# A nanobody against a SnoaL-like protein from Novosphingobium

The nanobody covers a mostly helical surface of a SnoaL-like domain-containing protein from Novosphingobium. Two helical stretches present aromatic and aliphatic side chains alongside glycines and glutamates, and nearby loop and strand residues complete the site. All structures and binding changes described here come from computational prediction, and none has been measured.

Target sequence: MTTNKDRALEACRLLSERDLDTMFAAFAEDGTWTMPYLPDRFAFAGERDKTAMRELLDGFLGGFEHFEFHVEQAVADGDTVAILGKSYGIGPRSAIYRNTYHLFFTYRDGVLLKVRELFDPYQVEAYVAQVEAQAA

Starting nanobody: DVQLQASGGGSVQAGGSLRLSCVASQNISNILLMGWYRQVPGSQRERVALIFVFYIKLAGSVEGRFTISRDNAKNSIYLQMNNLKPEDSAVYYCRALGKDSYWGQGTQVTVSS

Predicted complex (target, then binder):
Amino acid sequence: MTTNKDRALEACRLLSERDLDTMFAAFAEDGTWTMPYLPDRFAFAGERDKTAMRELLDGFLGGFEHFEFHVEQAVADGDTVAILGKSYGIGPRSAIYRNTYHLFFTYRDGVLLKVRELFDPYQVEAYVAQVEAQAA
Amino acid sequence: DVQLQASGGGSVQAGGSLRLSCVASQNISNILLMGWYRQVPGSQRERVALIFVFYIKLAGSVEGRFTISRDNAKNSIYLQMNNLKPEDSAVYYCRALGKDSYWGQGTQVTVSS
Repeated sequence: MTTNKDRALEACRLLSERDLDTMFAAFAEDGTWTMPYLPDRFAFAGERDKTAMRELLDGFLGGFEHFEFHVEQAVADGDTVAILGKSYGIGPRSAIYRNTYHLFFTYRDGVLLKVRELFDPYQVEAYVAQVEAQAA
Repeated sequence: DVQLQASGGGSVQAGGSLRLSCVASQNISNILLMGWYRQVPGSQRERVALIFVFYIKLAGSVEGRFTISRDNAKNSIYLQMNNLKPEDSAVYYCRALGKDSYWGQGTQVTVSS
């Protein structure tokens, strides 16, 4: 029997492989993905529907020559799964992206309904600075 | 190769507004970093605004006055420039950074007192 913890771990594996078609097929049509930051401070802040979040991930992950996402710990309670994770990516001209993540997955009858994501915005800034500085 | 076409420059009085547009020849959904830079004669190009998928950074001197935005359906980025000052006078260039780096042609902005 597939548990919600099993489903969340599979979503993270698919993210690591950048198989977004398969990952998003398991996401509810009315599902949402939230990055709960101050919107006047961070352009990524807010709640996105399935289509908008797919576009964001396509753009962000598509720029990596290499990308990995690793689950460090997963804790499940009923319809929720909390993930502690890390990413490692190699972007243009050997720019390195590393980040740490707290992902909170909420399921409805075994279908992913909500994701709440926190990460380190300074690691995004550091990566952007590398991409800009290493450009000819 | 990605070709970038910048437009929207012109002359304006101090306190005025201009909107710059940059249209890419290819789908920009896969271009991680785009931005606006400016240059006065005798100086290096300086960063004005960056947009990186879900991340935006503005130069301190334009924060609160300028806004960068991105429209993937139109393969475009924009720079809305409000409350313009004479020191904003420069040639403005858009840039795309992905696997390679591409620059648009400049568009002149002139702000008179």

Residues are numbered sequentially along each chain, without an antibody numbering scheme. Each design makes one swap in the incumbent, the best nanobody so far.

## CDR2 and the edge of CDR1

The first design carries F54Y, and predicted affinity falls. In the starting nanobody, Phe54 of CDR2 lies against the target's Phe44, Leu56, Phe60 and Val124, and its backbone hydrogen-bonds to that of Phe44. The tyrosine version cannot be placed reliably on the target, so its contacts are unknown. The added hydroxyl may be a poor match for these nonpolar surroundings.

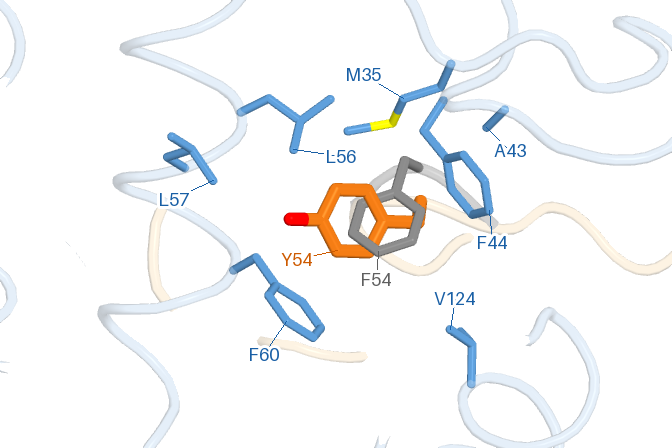
F54Y near target residues including Phe44, Leu56, Phe60 and Val124, with the old side chain in gray, the new one in orange and the target's residues in blue. These views use one predicted model apiece and draw its polar contacts as dashes; the text counts only contacts that most of the models share.

S29R, in CDR1, leaves predicted affinity about where it was. The binder's Ser29 only grazes the target's Gly59, and arginine finds no lasting partner, which suggests that the position is peripheral. The starting nanobody remains the incumbent.

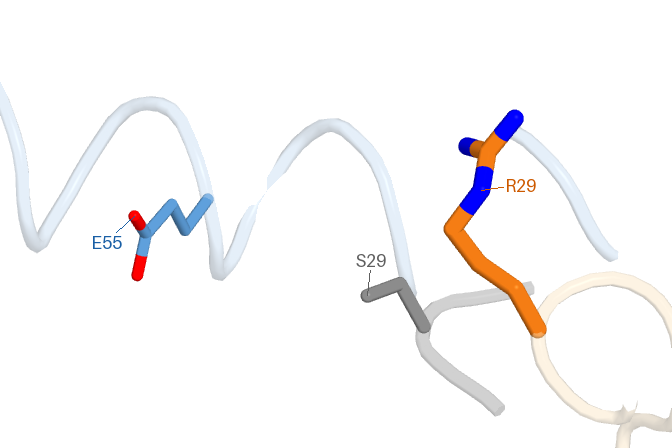
S29R shown with the target's Glu55.

## The CDR3 rim and the helical face

The CDR3 swap S101F is expected to reduce affinity. Serine makes only glancing contact with the target's Ala135, whereas phenylalanine rests against its Arg93, Gln134 and Ala135. However, the backbones of the binder's Gly98 and Lys99 lose their hydrogen bonds to Arg93. The new packing apparently does not make up for the disturbance elsewhere in the loop.

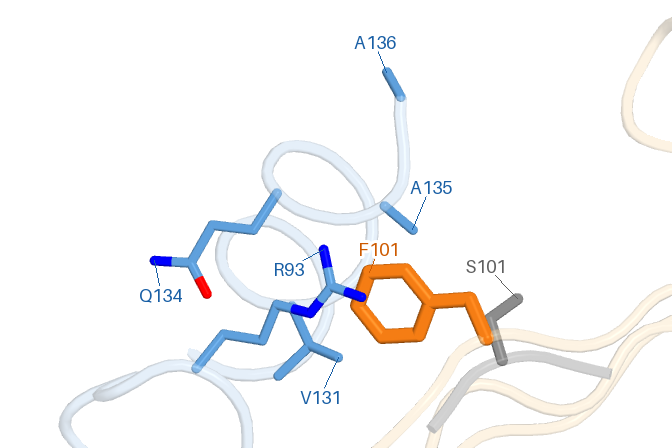
S101F with the target's Arg93, Val131, Gln134, Ala135 and Ala136.

With R95K, also in CDR3, predicted affinity falls sharply. The binder's Arg95 only brushes the target's Glu132, Ala135 and Ala136, and the lysine design yields no trustworthy binding geometry. Such light contacts do not explain so large a loss. Since both residues are positive, arginine's reach or hydrogen-bonding ability may be what counts.

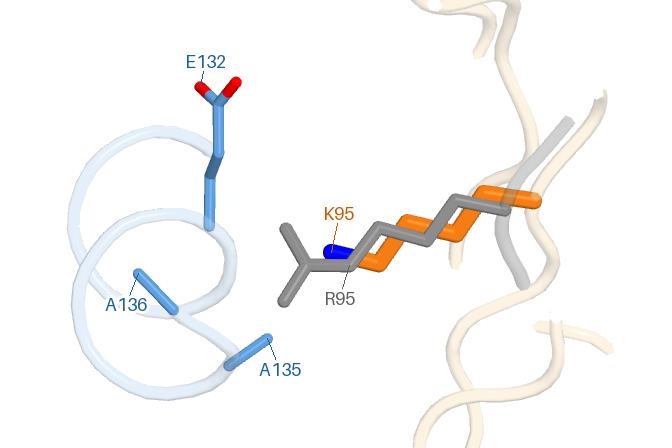
R95K beside the target's Glu132, Ala135 and Ala136.

V53Y, in CDR2, is expected to reduce affinity greatly. The binder's Val53 sits against the target's Phe60, and with tyrosine there the arrangement of the complex becomes uncertain. A plausible reading is that a space suited to a small branched side chain cannot hold a large ring with a polar tip.

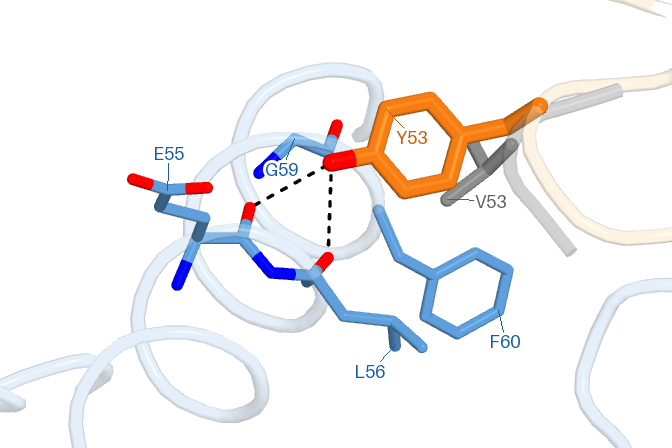
V53Y with the target's Glu55, Leu56, Gly59 and Phe60.

Predicted affinity falls when CDR3 takes D100Q. The binder's Asp100 is just within reach of the target's Arg93, and the glutamine design has no dependable placement to compare. Removing a negative charge near an arginine could cost some electrostatic attraction, even without close contact.

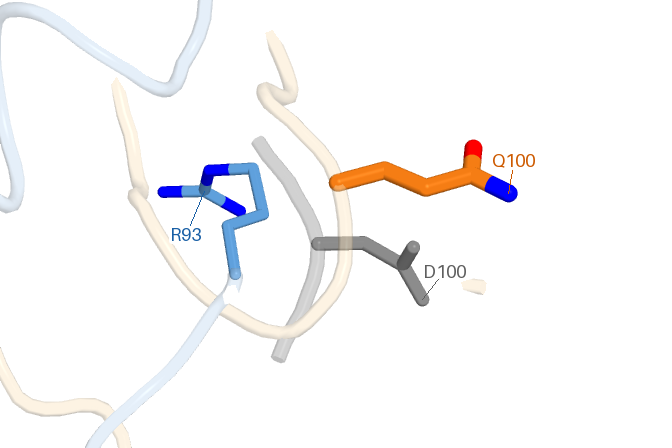
D100Q and the target's Arg93.

The CDR1 swap L33F brings a large fall in predicted affinity. The binder's Leu33 nestles against Val128, Val131 and Glu132 on a target helix, while the phenylalanine design cannot be positioned with confidence. Both side chains are hydrophobic, so the likelier problem is the size and flat shape of the ring. The incumbent is still the starting nanobody.

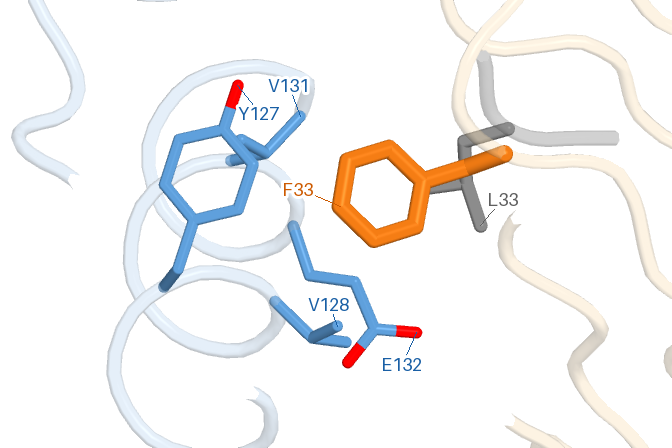
L33F with the target's Tyr127, Val128, Val131 and Glu132.

## CDR1 and CDR3 beside the target's Gly59 and Ala135

I31H, in CDR1, is expected to enhance affinity. The binder's Ile31 has no consistent contact with the target, but histidine hydrogen-bonds to the backbone of the target's Gly59. Glycine has no side chain to shield its backbone, which probably leaves room for a polar ring to approach.

Elsewhere, the binder's Leu32 loses contact with the target's Gly63, and the backbone hydrogen bond between binder Phe54 and target Phe44 disappears. The new interaction seems to outweigh these losses, and this design becomes the incumbent.

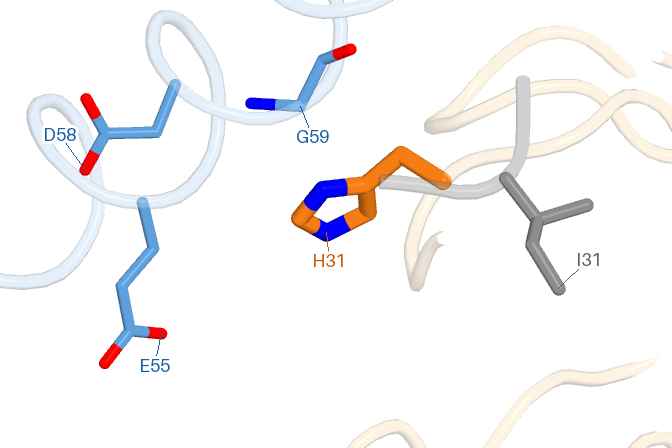
I31H with the target's Glu55, Asp58 and Gly59.

Adding L97I in CDR3 makes predicted affinity rise again. Leucine and isoleucine both lie against the target's Glu132 and Ala135, so the contacts do not account for the gain. Isoleucine branches closer to the backbone and might fit more snugly or steady the loop. The incumbent now carries both I31H and L97I.

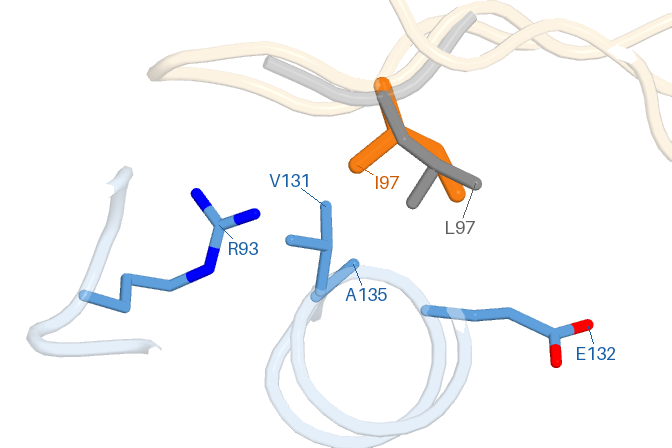
L97I with the target's Arg93, Val131, Glu132 and Ala135.

## CDR2 and the hydrophobic patch

With Y55D, predicted affinity falls steeply. The binder's Tyr55 covers the target's Val124, Glu125 and Val128. Aspartate gives up that packing and puts a negative charge close to Glu125, so lost nonpolar contact and repulsion probably both contribute.

The neighboring contacts shift too. Binder Val53 gains target Phe44, and binder Phe54 gains target Arg48 while losing Phe119. The binder's Arg47 and Ile56 lose their packing against the target's Glu132 and Ala43, respectively.

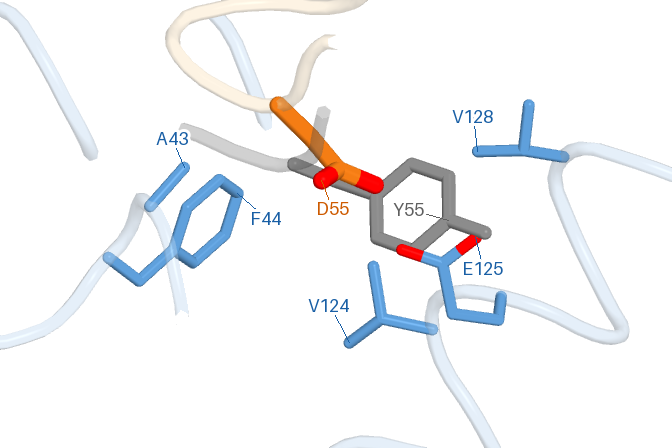
Y55D with the target's Ala43, Phe44, Val124, Glu125 and Val128.

F54I makes little difference to predicted affinity. In the incumbent, Phe54 meets the target's Phe44, Leu56, Phe60, Phe119 and Val124. Isoleucine keeps Phe44 and Leu56 and picks up Ala43, but no longer reaches the rest. The binder's Ile97 gains contact with target Val131, while its Ile56 leaves target Ala43 and its Lys57 loses a salt bridge to target Glu125. A smaller hydrophobic side chain seems adequate here, but the swap is not kept.

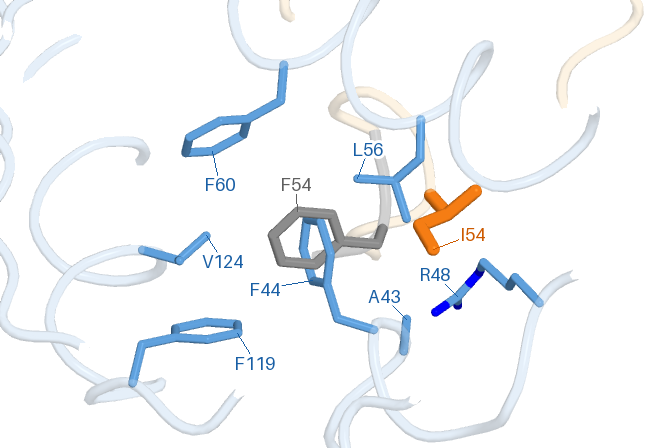
F54I among target residues including Ala43, Phe44, Leu56, Phe60 and Phe119.

Predicted affinity also holds level with F54L. Like isoleucine, leucine touches the target's Ala43, Phe44 and Leu56. Binder Val53 gains target Phe44, binder Ile56 loses target Ala43, and the backbone of binder Gly98 no longer bonds to target Arg93. The incumbent keeps Phe54. Together with the tyrosine design, which was made in the starting nanobody, these results suggest that nonpolar character matters more at this position than an aromatic ring.

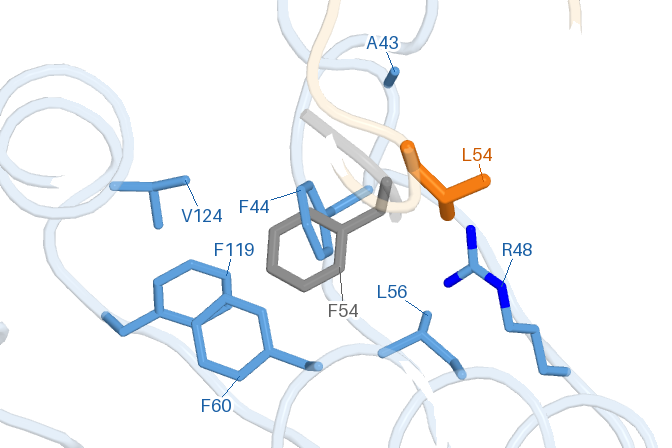
F54L among target residues including Ala43, Phe44, Leu56, Phe60 and Val124.

The I56R design is expected to bind about as well as the incumbent, and does not replace it. Both side chains lean on the target's Ala43. Arginine's hydrocarbon stem may stand in for isoleucine, while its charged end gains no salt bridge.

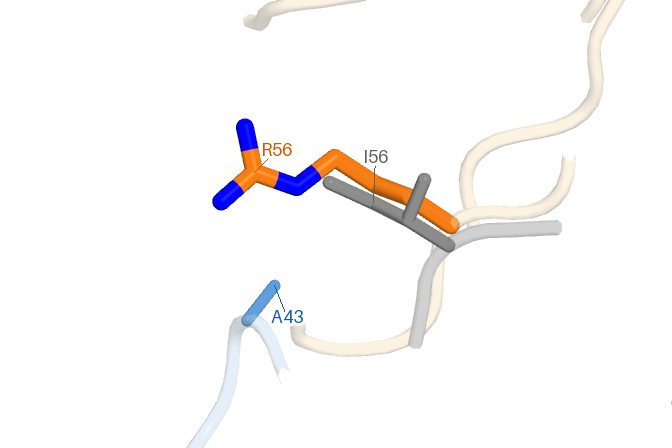
I56R next to the target's Ala43.

F52Y is roughly neutral for predicted affinity, so the binder keeps Phe52. Either ring lies against the target's Phe60, Tyr127 and Val128. In contrast to position 54, this site appears to accommodate a hydroxyl, although no new hydrogen bond to the target results.

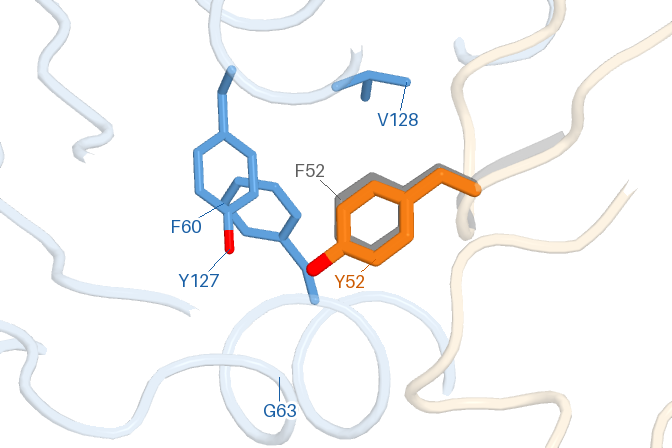
F52Y with the target's Phe60, Gly63, Tyr127 and Val128.

## CDR3 beside the target's Pro92 and Arg93

With G98N, predicted affinity is essentially unchanged. The binder's Gly98 hydrogen-bonds through its backbone to the target's Arg93. Asparagine loses that bond and only skims the target's Pro92, but the binder's Asp100 gains a salt bridge to Arg93. One polar interaction may offset the other, and the incumbent stands.

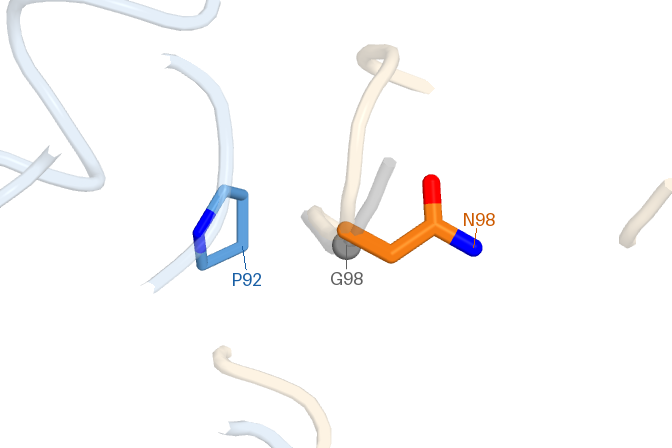
G98N beside the target's Pro92.

## The whole interface

The best design combines I31H and L97I. Its predicted affinity is far above that of the starting nanobody, and its interface is modelled with moderate confidence.

Final nanobody: DVQLQASGGGSVQAGGSLRLSCVASQNISNHLLMGWYRQVPGSQRERVALIFVFYIKLAGSVEGRFTISRDNAKNSIYLQMNNLKPEDSAVYYCRAIGKDSYWGQGTQVTVSS

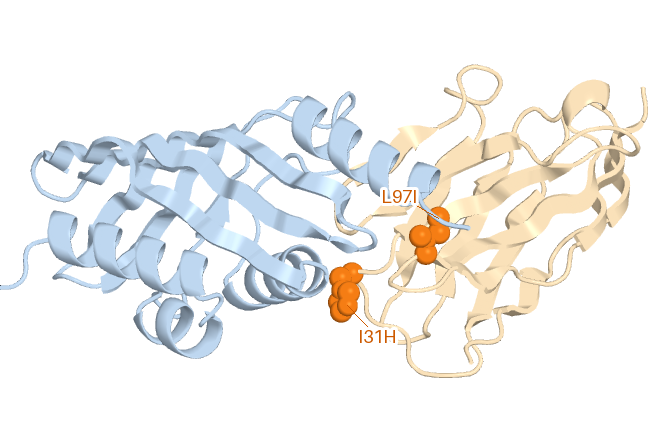
The final complex, with the target in pale blue, the binder in pale orange and the side chains changed by I31H and L97I as orange spheres.

The predictions favor a binder that covers the target's nonpolar patch, around Phe44, Leu56, Phe60, Val124 and Val128, with well-fitted hydrophobic side chains. On the binder, that means phenylalanine or tyrosine at 52, a compact valine at 53, phenylalanine, isoleucine or leucine at 54, tyrosine at 55 and leucine at 33.

Polar contacts surround this center. The binder's Tyr37 and Arg47 engage target Glu132, and its Lys57 pairs with target Glu125, although no swap tests these positions. In CDR3, the predictions favor isoleucine at 97, aspartate at 100, a loop that keeps polar contact with target Arg93, and arginine at 95, which in the final model hydrogen-bonds to the backbone of target Ala136. In CDR1 they favor histidine at 31. The final model shows it lying against the target's Gly59, Gly62 and Gly63, so close fit may matter as much as the hydrogen bond seen when it is introduced.

The changes to avoid are bulky rings at binder positions 33, 53 and 101, tyrosine at 54, lysine at 95, loss of the charge at 100, and a negative charge at 55, next to the target's Glu125.